Fitting a minibinder to an HD domain-containing protein

The surface that this binder covers on its target, an HD domain-containing protein from Blautia coccoides, is mostly helical, with hydrophobic patches bordered by acidic side chains. The binder has 85 residues and meets it with four helices. All structures and binding outcomes here are computed, with no affinity measurements behind them.

Target sequence: MLEHYPELDAGKTLLMCLIHDIGEIYDGDISAALLSDSSQKYQGEHRAAERVFSLLPDRQKKSFMDLWQEYEDGRTPESRLVKALDKAETIIQHNIGKNPPNFDYAFNLQYGKPYFTEDALLEEIRSALDEETRRHIP

Starting binder sequence: SSFSILSLLKKNPFFIFFFFVSQLTNMIKNDPNDEVSEEEFKKILKPLKEIADSFLDPDDEEAKEQIDEVIELYLKVYLDKRKNQ

This is the structural model for those sequences.
Amino acid sequence: MLEHYPELDAGKTLLMCLIHDIGEIYDGDISAALLSDSSQKYQGEHRAAERVFSLLPDRQKKSFMDLWQEYEDGRTPESRLVKALDKAETIIQHNIGKNPPNFDYAFNLQYGKPYFTEDALLEEIRSALDEETRRHIP
Amino acid sequence: SSFSILSLLKKNPFFIFFFFVSQLTNMIKNDPNDEVSEEEFKKILKPLKEIADSFLDPDDEEAKEQIDEVIELYLKVYLDKRKNQ
């Protein structure tokens, strides 16, 4: 996978994968106060990420907060790849795992689709995911 | 189709790595109580480090050190979640 993208910083991409969900660890502590407003969700995740990275010395905390912010912004090739992987993982979990009753598999045919249009490998991956998703739709 | 989810996963060890990371984060988030001891959690972290390092140039010592920092962070977060139950 990463060897397919020799222009990417492999170390940064791996670190971004390792920390991308870190803002969700304490999200449950404040999720009752969260509304559907995306700004409030971001602020909650940012606060949770800062809580996690505050367990590190100040220099390391700053470095990982910047990396987490790069992932959230989704503007760099590395962050867009990790975002695509995050969407792929979610779709795979829904296709192989247990879901709430009447789970809307058709929604997943559109979920995160723009992240997979950047090259032929990502398009091939997304096509395989969507083929499996369609098998769940009557 | 020549492609399936199982075929995709078998051809892409990096997806398996990403799944492992996501499951680890979910374990810390959703099950902080005494089901996994500190020693058991350390045993889970060892293969995570080994797999992550396998994607790097063997000589990239700086990236390996940064991965060590994240592995230590996972342990600290785990212990913090258990402490604040």

The binder's first helix lies near target Ile125, and its phenylalanine-rich second helix crosses target Leu14, Leu18 and Leu85. The third touches target Leu14 and Leu18, while the fourth extends toward target Leu55 and Phe64. Edits always refer to the binder. Each mutant is built from, and compared with, the current lead, initially the starting design.

The first mutant, F17V with E69H, appears inconsequential for predicted binding. In the binder's second helix, Val17 reaches target Leu14 and Leu18 as the ring did. In the fourth, His69 keeps target Phe64 and adds Gln60. Preserved nonpolar contact may explain the tie, and the current lead stays.

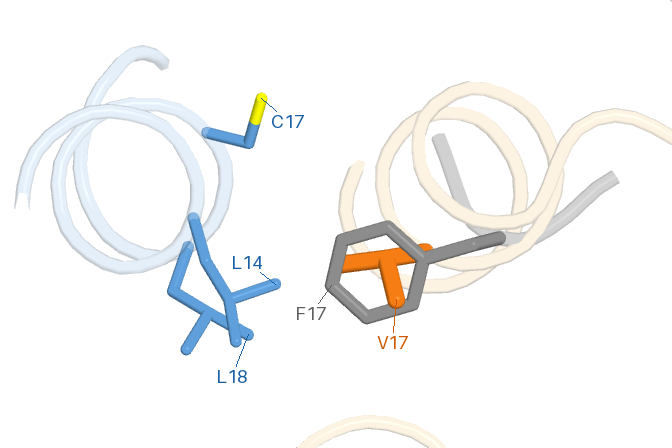
F17V beside target Leu14, Cys17 and Leu18, with the old side chain gray, the new one orange and target residues blue. The close-ups each come from a single predicted structure, whose polar contacts are dashed; the text counts only contacts that most of the models share.

The combination F14Y, F18L and L48V is likely neutral for predicted binding, relative to the current lead. Binder Tyr14 keeps target Leu14 but trades Met1, Leu2, Cys17 and Leu85 for Tyr5, Thr13 and Leu81. Binder Leu18 retains the ring's partners, including target Cys17, His20 and Leu85, suggesting that aromaticity is dispensable there. The shorter binder Val48 only grazes target Leu18.

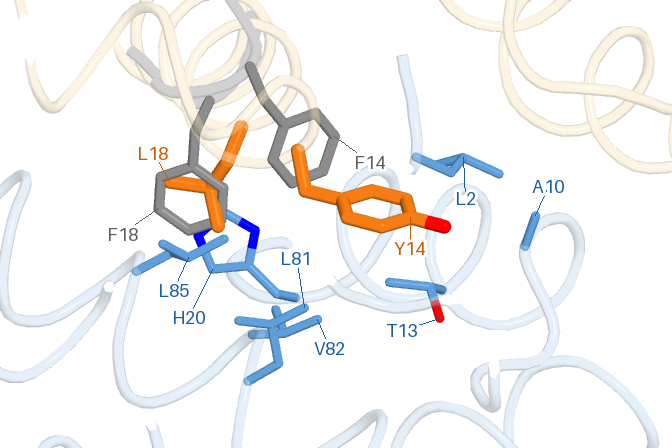
F18L and F14Y among target Leu2, Thr13, His20, Leu81 and Leu85.

Given S1P, L56I and V70L, modelled binding stays level. Binder Pro1 finds target Ile96, while binder Ile56, in a loop, keeps target Leu14 but loses Ala10. Binder Leu70 meets target Leu18, Ile19 and Phe64 just as valine did, so this patch seems to accept either aliphatic side chain.

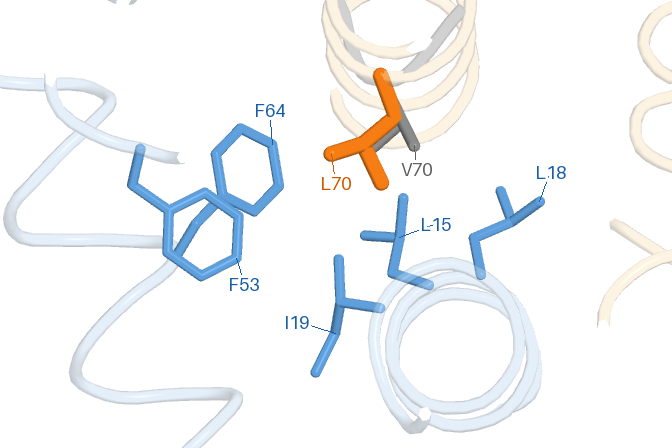
V70L with target Leu15, Leu18, Ile19, Phe53 and Phe64.

For L8W with S22A, the prediction is better binding. In the binder's first helix, Trp8 leaves target Ile125 for Met1 and Leu121, flexible nonpolar partners suited to a broad ring, while binder Ile5 takes up Ile125 and Glu124. Binder Ala22 gives up serine's contact with target Glu89. Either edit could be responsible, and both pass into the current lead.

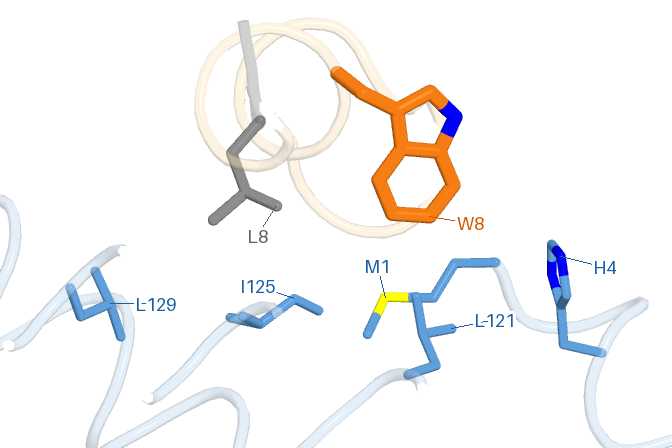
L8W near target Met1, His4, Leu121, Ile125 and Leu129.

The mutant with F18V, I28V and D80E is predicted to be just as able to bind. Binder Val18 keeps only target Cys17 and Leu85, and binder Val28 settles against target Ile25. Binder Glu80 loses aspartate's hydrogen bond to target Tyr26 and salt bridge to Arg51. These links may be dispensable, or offset by new hydrogen bonds from binder Asn12.

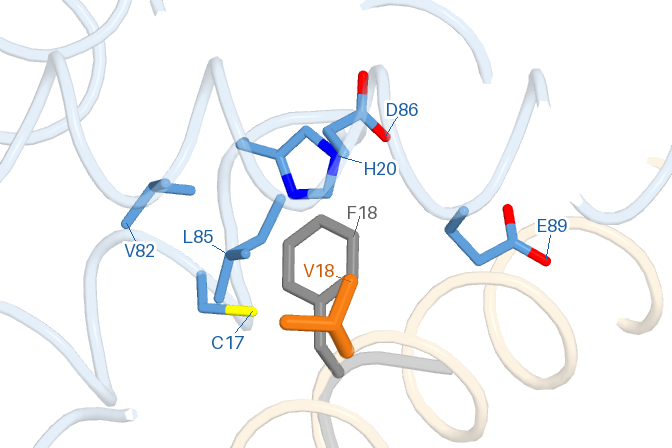
F18V facing target Cys17, His20, Leu85, Asp86 and Glu89.

According to the structural model, W8Y, F17Y and A52L together decrease binding. Binder Tyr8 replaces tryptophan's packing against target Met1 and Leu121 with a hydrogen bond to the Met1 backbone. Binder Tyr17 bonds to the backbone of target Leu14 and Leu18, and binder Leu52 gains contact with that Leu14. The hydrogen bonds perhaps fail to repay the lost packing and the cost of burying hydroxyls.

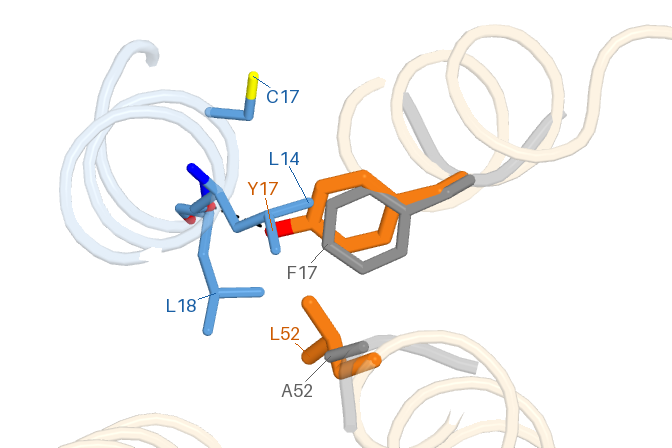
F17Y and A52L beside target Leu14, Cys17 and Leu18.

The set W8V, F14V and V21G appears detrimental to predicted binding. Binder Val8 has no consistent partner, binder Val14 keeps only target Leu2 and Leu85, and binder Gly21 loses its firm contact with target Leu18. Each edit removes nonpolar bulk, and glycine can also destabilize a helix, so the cost may be shared.

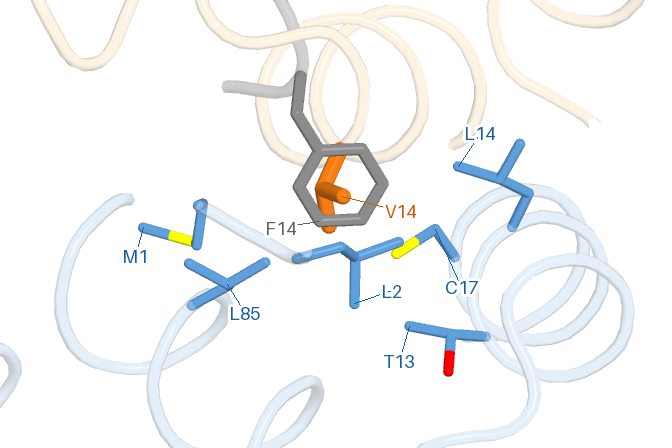
F14V with target Met1, Leu2, Leu14, Cys17 and Leu85.

Relative to the current lead, F14I with K81I is likely detrimental to modelled binding. Binder Ile14 retains target Met1 and Leu85 but loses Leu2, Leu14 and Cys17. In the fourth helix, binder Ile81 still touches target Tyr26 but cannot make lysine's hydrogen bond to the Ile25 backbone. That lost bond, or a poor fit of β-branched side chains at position 14, could account for the decline.

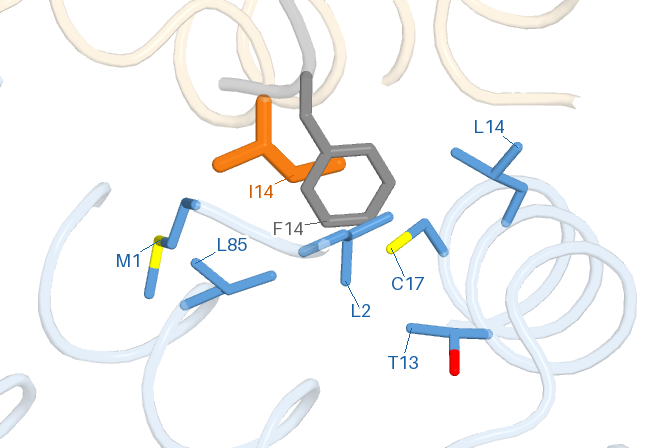
F14I with target Met1, Leu2, Leu14, Cys17 and Leu85.

With F14R, A63Y and D80E, computed binding drops. Binder Arg14 touches only target Met1. Binder Tyr63 adds a hydrogen bond to target Asp9 and packing against Leu15, while binder Glu80 again forfeits the links to target Tyr26 and Arg51. Since D80E was tolerated earlier, a charge in the nonpolar pocket around position 14 is a likelier cause.

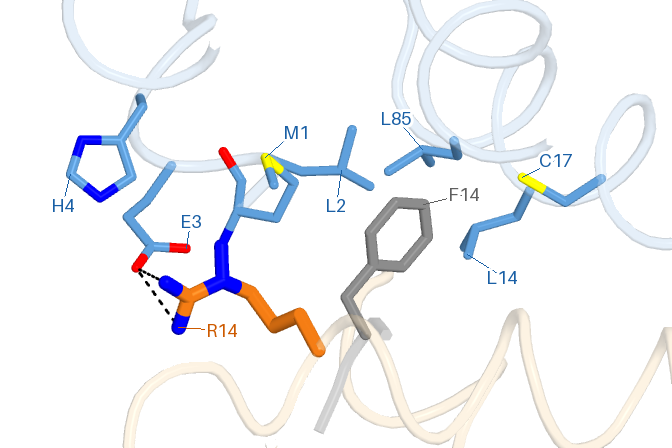
F14R near target Met1, Leu2, Glu3, Leu14 and Leu85.

The forecast for L6V, F18M and A52S is little or no change in binding. Binder Val6 keeps target Ala128, Leu129 and Glu132, and flexible binder Met18 preserves the ring's contacts. Binder Ser52, like alanine, only brushes target Leu14. The edited positions thus do much the same work as before.

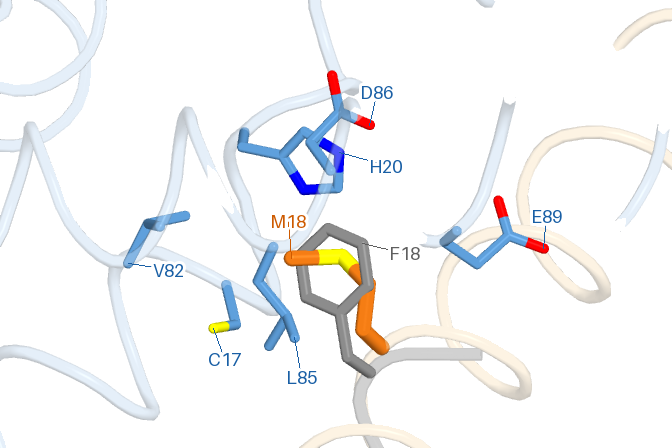
F18M facing target Cys17, His20, Leu85, Asp86 and Glu89.

The W8F, F14P and F18R mutant is expected to be far less able to bind. Binder Phe8 moves to target Ile92, Ile125 and Leu129. Binder Pro14 keeps only target Met1 and Leu85. Binder Arg18 loses target Cys17 but forms salt bridges with Asp21 and Asp86 and a hydrogen bond to His20. Desolvating these charges may be costly, and proline may distort the second helix.

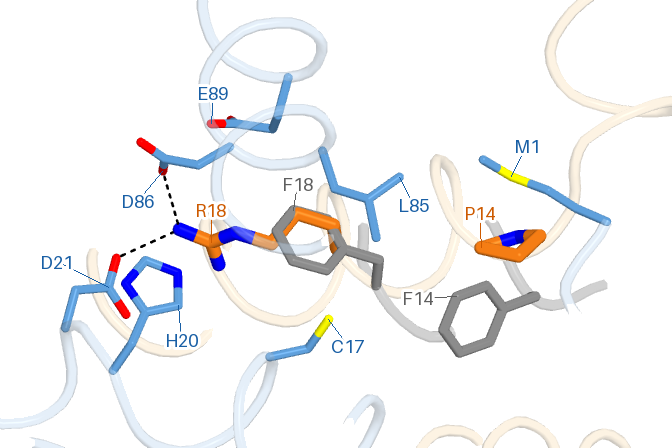
F18R and F14P with target Met1, His20, Asp21, Leu85 and Asp86.

In the structural model, L6F, F14D and Q66L sharply decrease binding. Binder Phe6 has no lasting target contact, while binder Leu66 keeps target Leu15 and adds Phe64. Binder Asp14 hydrogen bonds to the backbone of target Met1 and Leu2 but abandons Leu14, Cys17 and Leu85. As with arginine, a charge seems ill suited to this pocket.

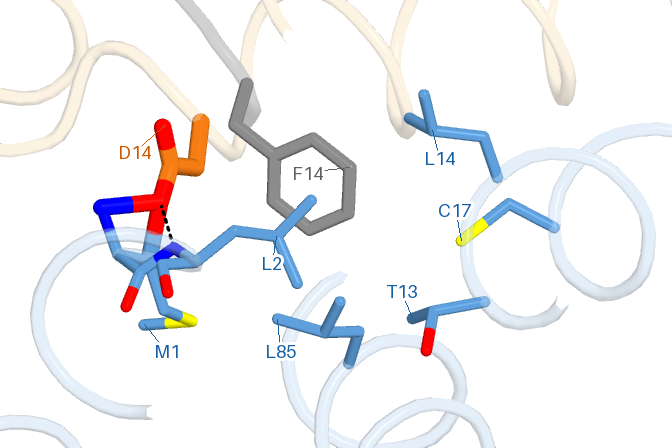
F14D with target Met1, Leu2, Leu14, Cys17 and Leu85.

Together, L6F, F15M and I28N appear detrimental to modelled binding. Binder Phe6 again loses target Ala128, Leu129 and Glu132, and the first helix also loses Leu121 and Ile125 contacts. Binder Met15 keeps target Leu85 and Glu89 but not Ile92, while binder Asn28 sets a polar group against target Ile25. A displaced first helix is one plausible explanation.

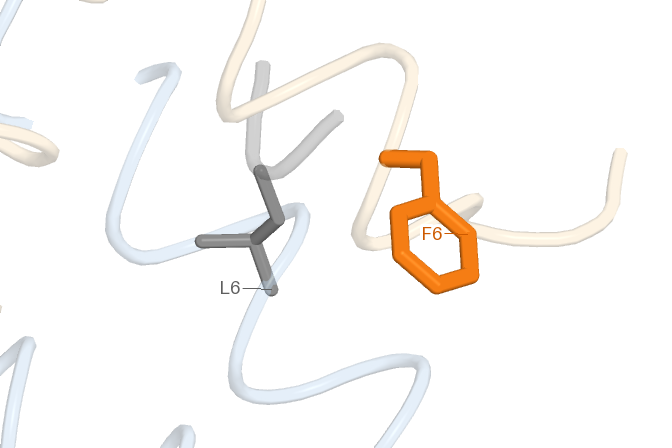
L6F, with the old binder laid onto the new pose and no target residue close enough to be drawn.

The mutant carrying L6M, A22F and L56W is predicted to bind much worse than the current lead. Binder Met6 keeps target Ala128 and Leu129, trading Glu132 for Ile92. Binder Phe22 reaches polar target Glu89 and Gln93, where alanine made little contact, and binder Trp56 adds target Gly11 to Leu14. The contacts do not explain so large a loss, though the new rings may crowd the interface.

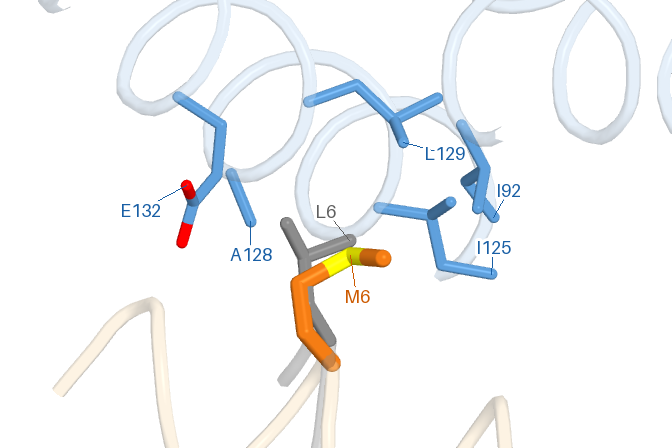
L6M with target Ile92, Ile125, Ala128, Leu129 and Glu132.

Given L6F, F19Y and I28T, predicted binding holds level. This time binder Phe6 retains target Leu129, so the edit need not detach that position. Binder Tyr19 draws back from target Glu89 and Gln93, and binder Thr28 rests against target Ile25. Positions 19 and 28 seem forgiving.

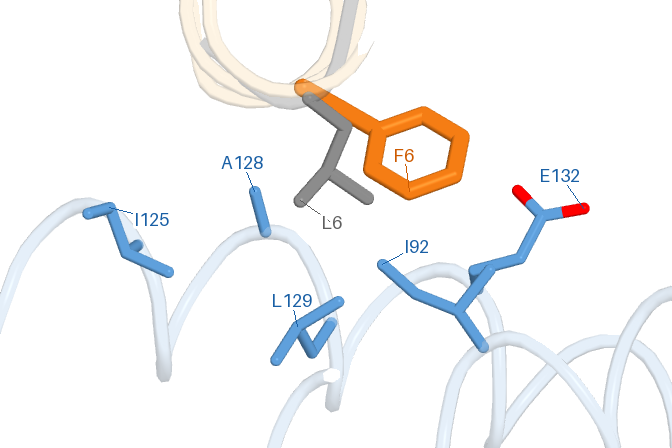
L6F with target Ile92, Ile125, Ala128, Leu129 and Glu132.

For N12V with F18M, the prediction is worse binding. In the loop before the binder's second helix, Val12 meets target Ile125, where asparagine touched Met1, and binder Ile5 and Leu6 lose contacts. Binder Met18 keeps the ring's partners except target Glu89. Because F18M was tolerated before, suspicion falls on N12V, which may reshape the loop.

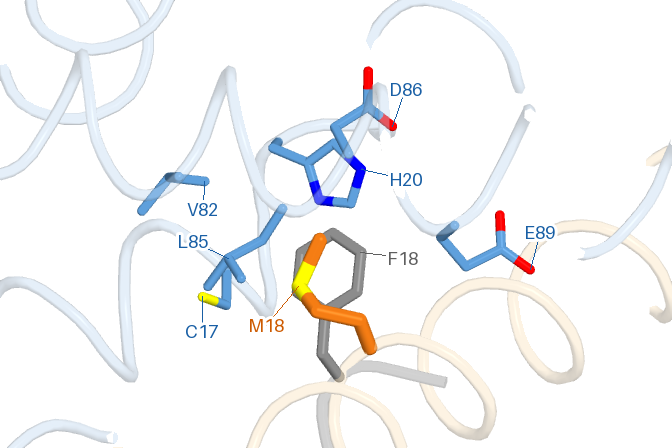
F18M near target Cys17, His20, Leu85, Asp86 and Glu89.

The F14L, T25F and Y74K mutant is predicted to be better able to bind. Binder Leu14 keeps target Met1, Leu2 and Leu85, so phenylalanine's reach to target Leu14 and Cys17 is apparently not essential. Binder Phe25 adds target Glu24 to threonine's partners, Asp21 and Ile25. Binder Lys74 preserves the hydrogen bond to the backbone of target Leu18 and also lies against that residue. Broader packing may explain the gain, but no edit is isolated, and all three join the current lead.

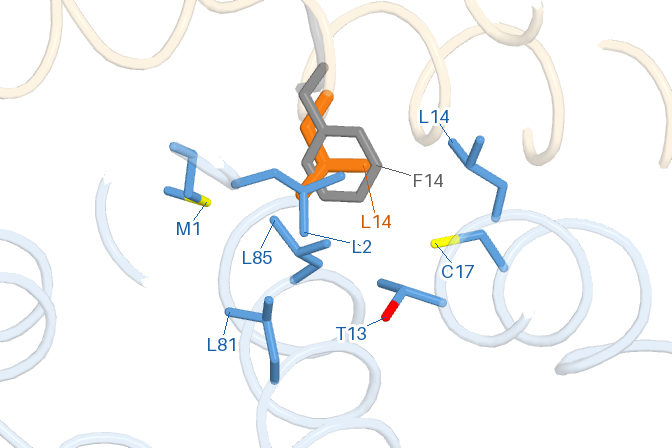
F14L with target Met1, Leu2, Leu14, Cys17 and Leu85.

According to the structural model, F18Y, I67Q and L73Y greatly decrease binding. The mutant cannot be placed reliably, so its contacts are unknown. Previously binder Phe18 lay against target Cys17 and Leu85, binder Ile67 against target Leu14, Leu15 and Leu18, and binder Leu73 against target Val52, Phe53, Leu55 and Leu56. Adding polar groups to all these patches at once plausibly undermines the interface.

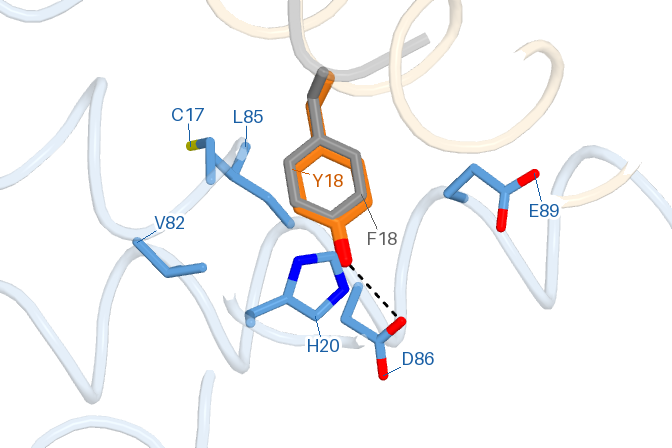
F18Y with target Cys17, His20, Leu85, Asp86 and Glu89.

The best design overall carries L8W, F14L, S22A, T25F and Y74K. It is predicted to bind better than the starting design, with a confidently modelled interface.

Final binder sequence: SSFSILSWLKKNPLFIFFFFVAQLFNMIKNDPNDEVSEEEFKKILKPLKEIADSFLDPDDEEAKEQIDEVIELKLKVYLDKRKNQ

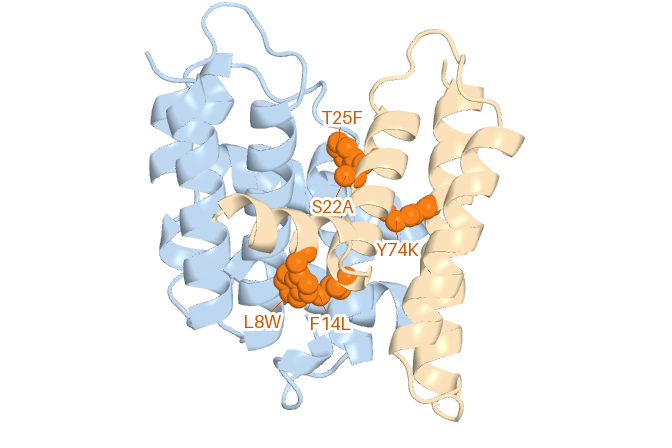
The whole final complex, with the target pale blue, the binder pale orange and side chains that differ from the start as orange spheres.

The predictions favor a largely nonpolar interface, though grouped edits leave individual preferences uncertain. Binder position 8 does best with tryptophan against target Met1 and Leu121. Position 14 suits leucine or phenylalanine beside target Met1, Leu2 and Leu85, while position 18 accepts phenylalanine, leucine, valine or methionine against target Cys17 and Leu85. Hydrophobic side chains at binder positions 17, 21, 67 and 70 surround target Leu18, and binder Leu73 covers the patch at target Leu55. The favored design also has a small residue at 22, phenylalanine at 25, and lysines at 74 and 81 bonding to the target backbone.

The predictions argue against charge, proline or β-branching at binder position 14, arginine at 18, valine at 12, large rings at 22 and 56 together, and polar groups at 18, 67 and 73 together. On this surface, they favor keeping the hydrophobic patches covered over trading that cover for new hydrogen bonds or salt bridges.